# Sequential Mutations in a Minibinder Against a Bacterial TetR-like C-terminal Domain-Containing Protein

The target was a TetR-like C-terminal domain-containing protein from Bacteria.

Target sequence: MAKTTIYRRYRSRTDLALAVLIEGVSDVNSQPYVQDTTTELVLLVNRTIHLMSTTLWGRVMKGLVSEVAADPELAQVYREQVVSKRVADIRLLVERGIARGELRPGLDPEMVTDLLLGPIYYRLFLSGSPLDEDFGKRLVATLLPAFAT

Starting binder, the first template: HHEEKEEEIAKLRFRIEMAEEGMEQGRRAIKLIEDVMEEVKDDLEDNDDDDDDEKEEKEEFIKEIKEFIEEVESNMRELEERIEELEEEIEELQ

Co-folded model of the target and the binder:
């Protein structure tokens, strides 16, 4: 008996676009481990900037954003399959920084995620201001006093 | 001078690494998208009972899938070209 076909799960370009995003989110795990939280944060932010600005992942996200905003079921899948994985990666970064005494205990990884990634998405989708490595360094330098011990 | 040159090369190598990750993302996306397209094509060929509206929907989806593949391939060509440019910049600094 035929089981569930891929066709039943994927009925639109939007469904495919979301599947591509979900497949790609695992790439953030390739970041090199370093023992300095500032360097880790700058690397995370700059990797995100380059991936969103130049690769398929950023293009797919740009095309998907209005549909995610308009469709609660799509938004829930995006939160559960994309956002949660990004938060998990940042949680590991935060936990390492706390263990090294560089970040204050009690930081909320979801808030840290919002503060690190939110300005990138704002520039990408709304303001159009430059997204480059200089911006990434300035963002971390601005936020670090709020996170540091 | 020397330290500034090494720092610039490191930035260029980071950008190459990001582009290479984008290429791998593209290859994986194409595999996923092509698998979906083949399933839709098989379903279209196997379902003689589809009415005209159902057949048109499946055919339009296949067209959208092909357009998506072309977008991925175009991005991958851009990334390949970018890698070549960055490699040339590194050679010029060495």
């Amino acid at each position: 008996m035929a089981k569930t076909t891929i066709y039943r799960r994927y009925r639109s370009r939007t469904d495919l676009a979301l599947a591509v995003l979900i497949e790609g989110v695992s790439d953030v795990n390739s970041q090199p481990y370093v023992q300095d939280t500032t360097t880790e944060l700058v690397l995370l932010v700059n990797r995100t900037i380059h991936l969103m600005s130049t690769t398929l992942w950023g293009r797919v996200m740009k095309g998907l954003v209005s549909e995610v905003a308009a469709d609660p079921e799509l938004a829930q899948v995006y939160r559960e399959q994309v956002v949660s994985k990004r938060v998990a990666d940042i949680r590991l970064l935060v936990e390492r920084g706390i263990a090294r005494g560089e970040l204050r205990p009690g930081l909320d990884p979801e808030m840290v995620t919002d503060l690190l990634l939110g300005p990138i998405y704002y520039r990408l989708f709304l303001s159009g201001s430059p997204l480059d490595e200089d911006f990434g360094k300035r963002l971390v330098a601005t936020l670090l006093p709020a996170f540091a011990t | 001078h020397h330290e500034e040159k090494e720092e610039e090369i490191a930035k260029l190598r980071f950008r190459i690494e990001m582009a290479e990750e984008g290429m791998e993302q593209g290859r994986r996306a194409i595999k996923l998208i092509e698998d979906v397209m083949e399933e839709v094509k098989d379903d279209l060929e196997d379902n003689d009972d589809d009415d005209d509206d159902e057949k048109e929907e499946k055919e339009e989806f296949i067209k959208e899938i092909k357009e998506f593949i072309e977008e991925v391939e175009s991005n991958m060509r851009e990334l390949e070209e970018r890698i070549e440019e960055l490699e040339e910049e590194i050679e010029e600094l060495q």

All structures and binding effects reported here are computed estimates, not measurements, and would need confirmation at the bench.

## I33L

Ile33, in binder helix 1, packed against target Leu16 and Val20. The mutation exchanged one branched aliphatic side chain for another of equal size. I33L vs. the template: predicted equivalent. Leu33 kept both contacts, although binder Arg28 lost its salt bridge with target Glu23. The like-for-like hydrophobic swap probably explains the small effect. The template was retained.

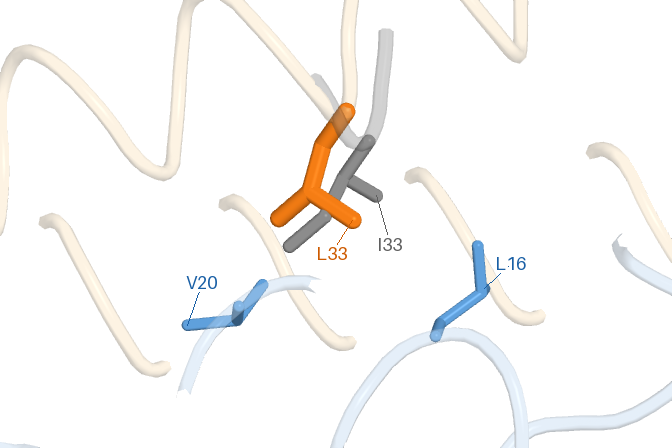
Close-up of I33L near target Leu16 and Val20, with the old side chain in gray, the new one in orange and target residues in blue. Only one of the repeated predictions is pictured each time, with dashes for its possible hydrogen bonds; a bond that most other predictions lack is treated as absent in the text.

## F14H/R15Q/E39D/E78L

In helix 1, Phe14 packed on target Asn46, Arg47, His50 and Glu133, Arg15 formed a salt bridge with target Glu133, and Glu39 packed on target Thr5 and Ile6. In helix 2, Glu78 paired with target Arg59. With this variant adopted, the binder was predicted to bind the target far more loosely. His14 made only slight contact with His50 and Glu133, Asp39 kept only Ile6, and Gln15 and Leu78 had no steady partner. Binder Asn75 also lost its hydrogen bonds to the backbone of target Thr54 and Leu56, while Gln25 gained one to Trp57. The loss of two charge pairs may have contributed, but the four mutations cannot be separated. The template was unchanged.

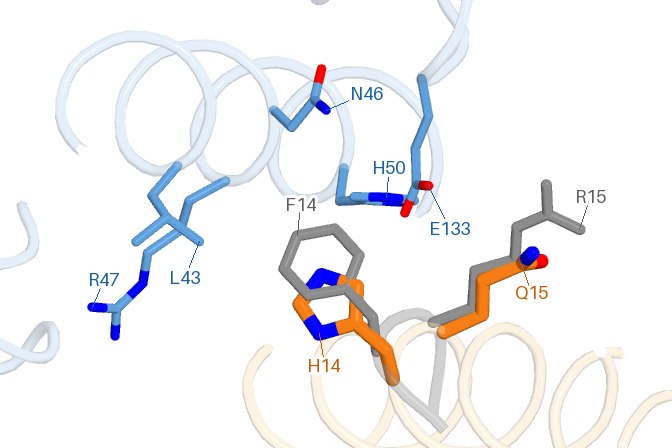
Close-up of F14H and R15Q near target Asn46, Arg47, His50 and Glu133.

## E21Q/V40L/E64D/E71W

Glu21 and Glu71 formed salt bridges with target Arg47 and Arg13, respectively. Val40 packed on target Tyr7, and Glu64 lay at the margin of Arg13. Under this variant, interaction with the target was predicted to be disfavoured. Gln21 touched Arg47 only lightly, while Trp71 moved to target Leu56, Arg59 and Val60. Leu40 and Asp64 behaved much like their predecessors. Helix 1 lost packing at Leu32, Ile33 and Val36. Removing two acids that faced arginines plausibly cost more than the tryptophan returned, though no single mutation was isolated. The template stayed in place.

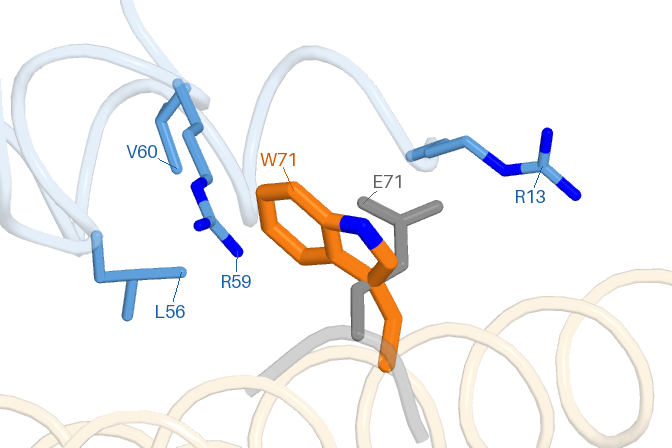
Close-up of E71W near target Arg13, Leu56, Arg59 and Val60.

## F14R/M18N/G26W/N75S

Phe14 was altered again, together with Met18, which packed on target Arg47 and His50. Gly26 had no steady target contact. Asn75, in helix 2, hydrogen-bonded to the backbone of target Thr54 and Leu56 and packed on Thr55, Leu56 and Arg59. This variant vs. the template: predicted far weaker. The model gave no reliable placement of the complex, so no new contacts can be described. Placing Arg14 close to target Arg47 may have introduced charge repulsion, but the other three mutations could equally be responsible. The template was not replaced.

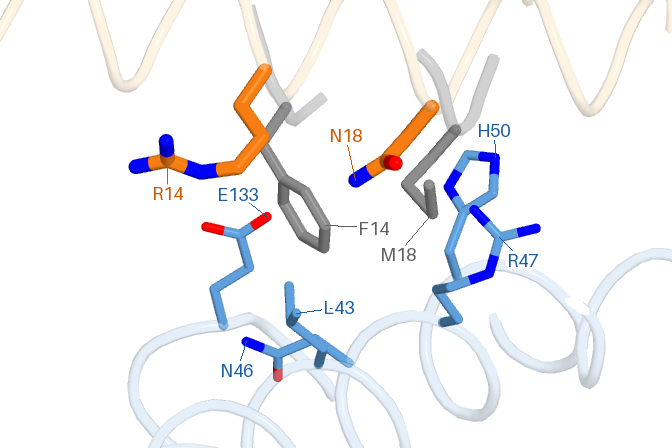
Close-up of F14R and M18N near target Asn46, Arg47, His50 and Glu133.

## Q25I

Gln25, in the middle of helix 1, formed a hydrogen bond with target Thr55. The mutation replaced its polar side chain with an aliphatic one. Once Q25I was adopted, the binder was predicted to bind the target more tightly. Ile25 gave up the hydrogen bond and packed on target Trp57 instead. A hydrophobic side chain is likely the better match for that aromatic neighbour. Q25I was carried forward as the new template.

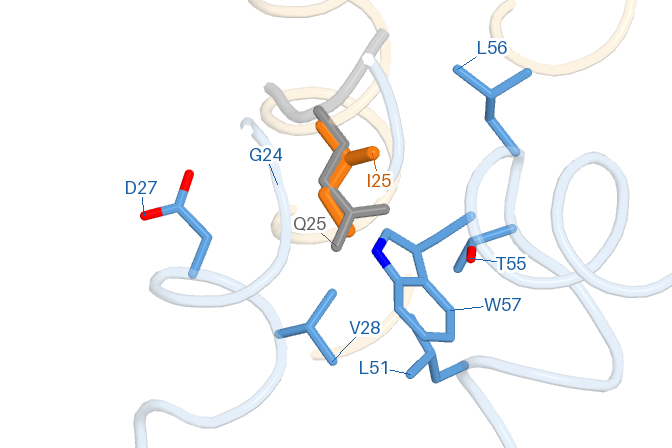
Close-up of Q25I near target Thr55, Leu56 and Trp57.

## R15N

Arg15 still formed its salt bridge with target Glu133. The mutation put a shorter, uncharged side chain there. Under R15N, interaction with the target was predicted to be disfavoured. Asn15 hydrogen-bonded to target His50, but neighbouring Phe14 lost its packing on His50 and Glu133. New contacts by Ile25, Phe61 and Ile65 did not offset this. Loss of the positive charge opposite Glu133 is the likely reason. The Q25I template was retained.

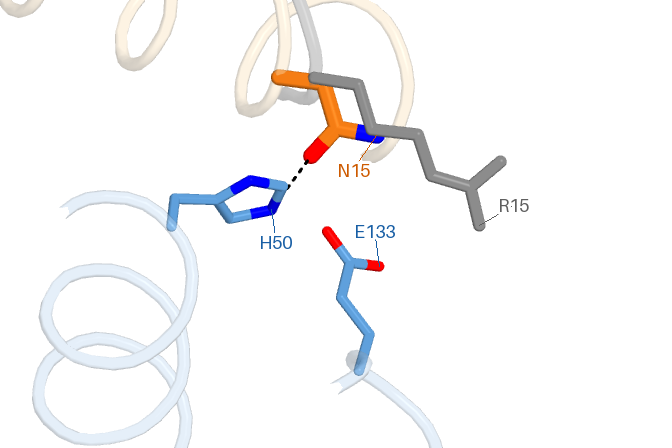
Close-up of R15N near target His50 and Glu133.

## L79Q

Leu79, towards the end of helix 2, packed on target Thr54. The mutation introduced a polar side chain. L79Q vs. the template: predicted equivalent. Gln79 formed a hydrogen bond to the backbone of Thr54, which probably compensated for the lost hydrophobic packing. The template did not change.

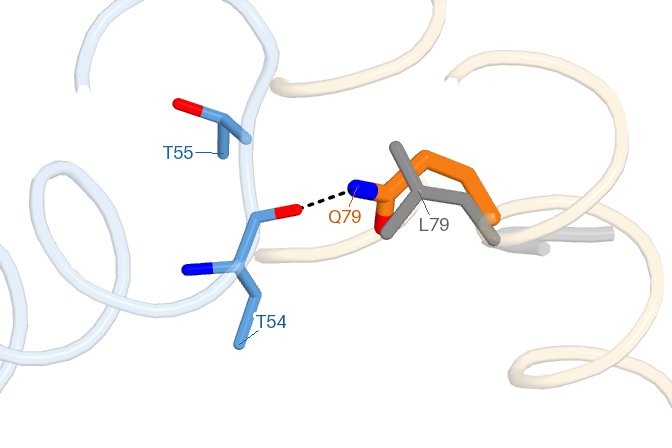
Close-up of L79Q near target Thr54 and Thr55.

## I33T

Ile33 was tested a second time, now with a smaller side chain carrying a hydroxyl; it still packed on target Leu16 and Val20. With I33T adopted, the binder was predicted to bind the target about as before. Thr33 kept only a slight contact with Leu16. Nearby, Ala29 and Val36 each lost a contact, while Arg15 and Ile25 each gained one and Leu32 exchanged target Ala19 for Tyr10. These shifts may have balanced the loss at position 33. The template was kept.

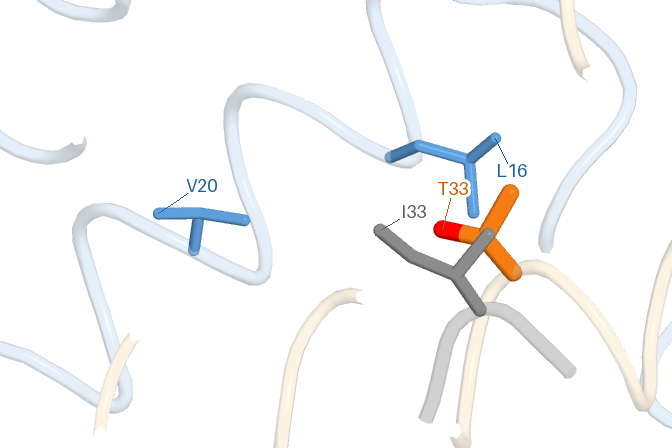
Close-up of I33T near target Leu16 and Val20.

## D43E

Asp43, near the end of helix 1, was only marginally in contact with target Tyr7. The mutation lengthened the side chain and preserved its charge. Under D43E, interaction with the target was predicted to be essentially unaffected. Glu43 had no steady contact, which is consistent with a position that contributed little to begin with. The template remained as it was.

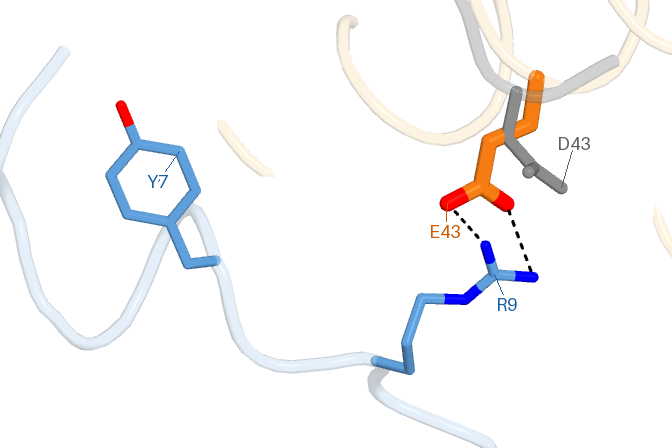
Close-up of D43E near target Tyr7 and Arg9.

## I25D/R28Y/I65D/E78W

Ile25 packed on target Trp57. Arg28 packed on target Glu23 and formed salt bridges with Glu23 and Asp27. Ile65 grazed target Leu16, and Glu78 paired with target Arg59. This variant vs. the template: predicted far weaker. No dependable pose was obtained, so the new contacts are unknown. Two aspartates replaced hydrophobic residues, an unfavourable exchange beside nonpolar surface, but the separate contributions cannot be resolved. The template was retained.

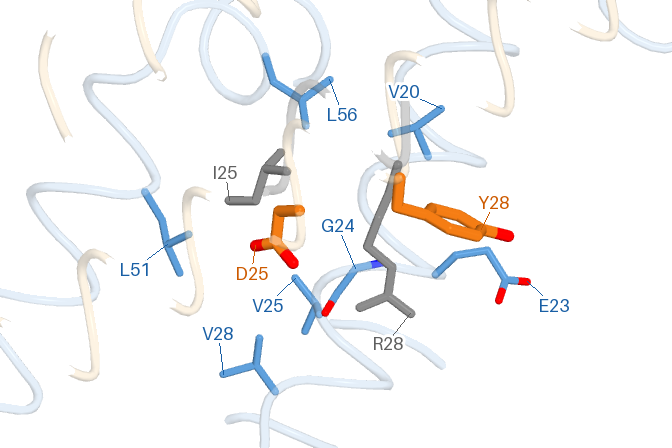
Close-up of I25D and R28Y near target Val20, Glu23, Gly24 and Leu51.

## R28W

Arg28 was then changed alone, from a charged residue engaging target Glu23 and Asp27 to a large aromatic one. Once R28W was adopted, the binder was predicted to bind the target more tightly. Trp28 packed on target Ala19, Val20 and Glu23. Ala29 and Ile33 lost their contacts with Val20, and Leu32 again moved from Ala19 to Tyr10. The broad hydrophobic surface of tryptophan probably outweighed the lost salt bridges. R28W joined Q25I in the new template.

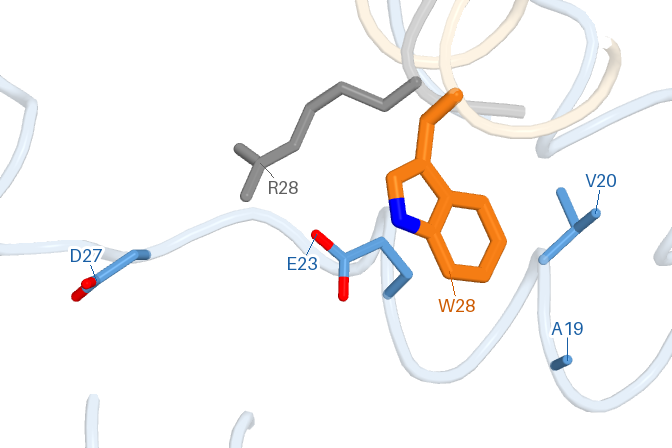
Close-up of R28W near target Ala19, Val20, Glu23 and Asp27.

## V72A

Val72, in helix 2, packed on target Leu56. The mutation trimmed it to a methyl group. Under V72A, interaction with the target was predicted to be strongly disfavoured. The model no longer placed the complex with confidence. A smaller side chain offers less hydrophobic surface to Leu56, but this alone does not explain so large an effect. The template was unchanged.

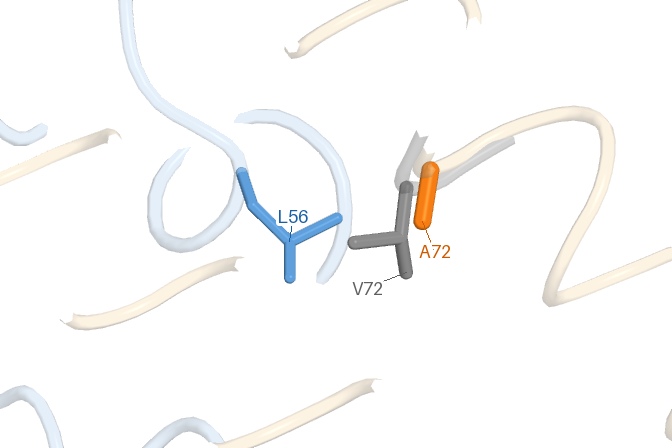
Close-up of V72A near target Leu56, with the variant laid onto the earlier design's pose.

## A19S

Binder Ala19, in helix 1, had no steady target contact. The mutation added a hydroxyl group. A19S vs. the template: predicted weaker. Ser19 hydrogen-bonded to target His50, while Phe14 lost its packing on that same histidine. The new polar contact may have come at the expense of the aromatic one. The template was kept.

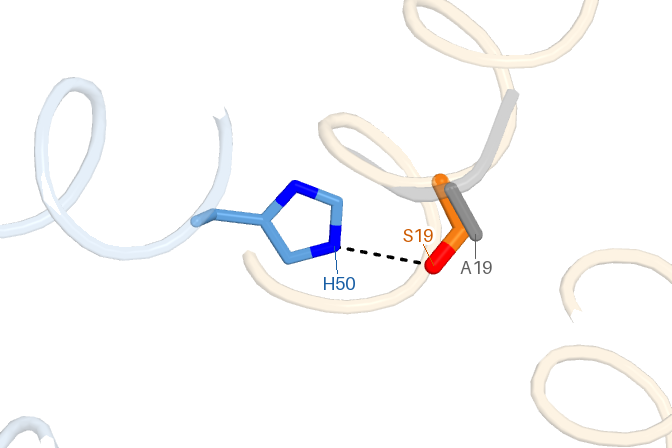
Close-up of A19S near target His50.

## E39D

Glu39 now hydrogen-bonded to the backbone of target Ile6 and Tyr7. The mutation shortened the side chain but preserved its charge. With E39D adopted, the binder was predicted to bind the target far more loosely. Asp39 packed on both residues but hydrogen-bonded only to the backbone of Tyr7. Phe14 and Arg15 also lost packing on target Glu133. Reduced reach is a plausible cause, since the charge was the same. The template stayed in place.

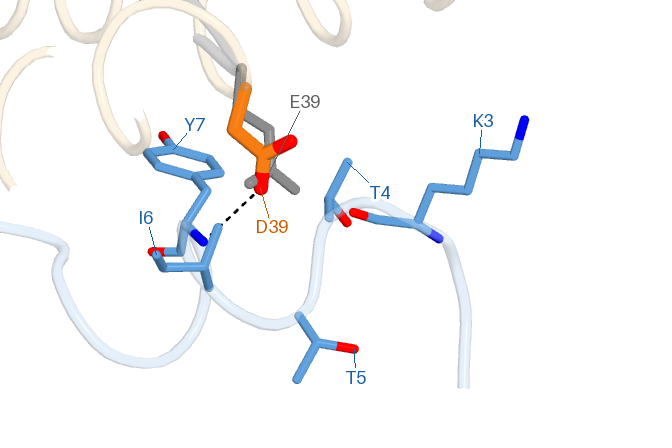
Close-up of E39D near target Thr5, Ile6 and Tyr7.

## F14L/E39R/V72K/N75D

Phe14 packed on target Asn46, Arg47, His50 and Glu133, and Val72 on Leu56. Glu39 and Asn75 both hydrogen-bonded to target backbone, at Ile6 and Tyr7 and at Thr54 and Leu56, respectively. Under this variant, interaction with the target was predicted to be strongly disfavoured. No reliable pose emerged. The variant removed an aromatic ring, reversed one charge and placed another beside Leu56; any of these may have contributed. The template was not replaced.

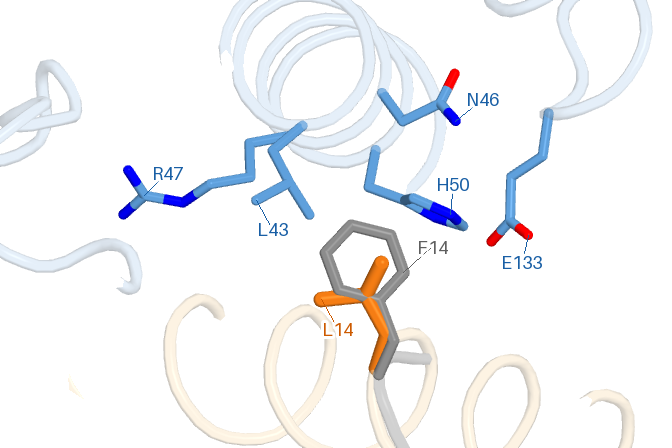
Close-up of F14L near target Asn46, Arg47, His50 and Glu133, with the variant laid onto the earlier design's pose.

## M23L/I33F/V72A/L79Q

Met23 had no steady target contact. Ile33 packed on target Leu16, Val72 on Leu56 and Leu79 on Thr54. This variant vs. the template: predicted stronger. Phe33 packed on both Leu16 and Val20, Ala72 retained Leu56, and Gln79 hydrogen-bonded to the backbone of Thr54. Leu23 remained without a contact. Asp43 gained packing on Tyr7, while Ile25 lost Leu56. The larger aromatic at position 33 may have helped, but the gain belongs to the combination. Why V72A was tolerated here and not alone is not explained by the contacts. All four mutations entered the new template.

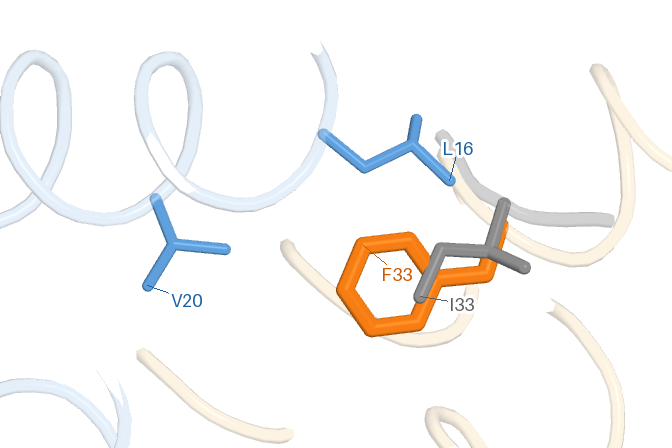
Close-up of I33F near target Leu16 and Val20.

## M18H

Met18 packed on target Arg47 and His50. The mutation replaced it with a polar aromatic residue. Once M18H was adopted, the binder was predicted to bind the target about as before. His18 kept both contacts, though Phe14 lost His50. Preserved packing probably accounts for the similar result. The template was retained.

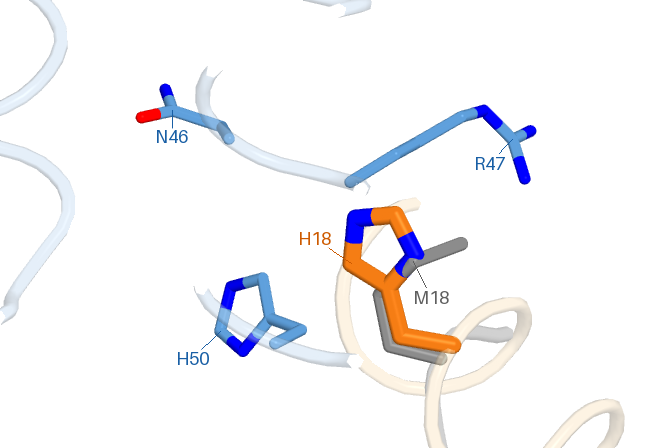
Close-up of M18H near target Asn46, Arg47 and His50.

## Final Design

The best design was therefore the template carrying Q25I/R28W/M23L/I33F/V72A/L79Q, predicted to bind far more strongly than the starting binder.

Final binder sequence: HHEEKEEEIAKLRFRIEMAEEGLEIGRWAIKLFEDVMEEVKDDLEDNDDDDDDEKEEKEEFIKEIKEFIEEAESNMREQEERIEELEEEIEELQ

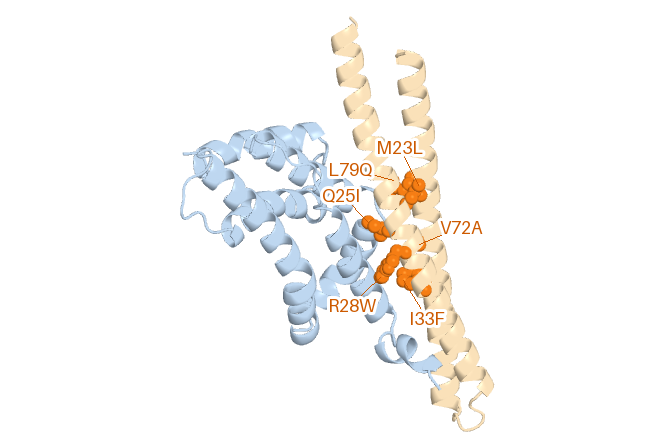
The whole final complex, with the target in pale blue, the binder in pale orange and the side chains that differ from the start shown as orange spheres.

## What This Target Wants from a Binder

The predictions favor a hydrophobic strip along helix 1. Position 25 preferred isoleucine to glutamine, and position 28 preferred tryptophan to arginine, beside target Ala19, Val20 and Glu23. Position 33 was tolerant: leucine and threonine matched isoleucine, and phenylalanine appeared in a stronger combination. Phe14 is best kept, since histidine, arginine and leucine all appeared in far weaker variants, though never alone.

Charged residues matter where they meet a partner. Arg15 opposite target Glu133 is supported by a single mutation. Glu21, Glu71 and Glu78 face target Arg47, Arg13 and Arg59; replacing them occurred only within weaker combinations, so their individual value is likely but unproven. Glu39 should keep its full length, as even aspartate was predicted to be much worse.

In helix 2, Asn75 suits the exposed backbone at target Thr54 and Leu56, again on combined evidence only. Position 79 accepted leucine or glutamine. Position 72 needs caution: alanine was harmful alone yet acceptable in company, and lysine appeared only in a failed combination. Positions 18 and 43 tolerated the single changes tried, whereas even a small polar addition at binder Ala19 was unfavourable. Overall, the predictions advise against shortening Glu39, neutralising Arg15 or putting acids into the hydrophobic strip.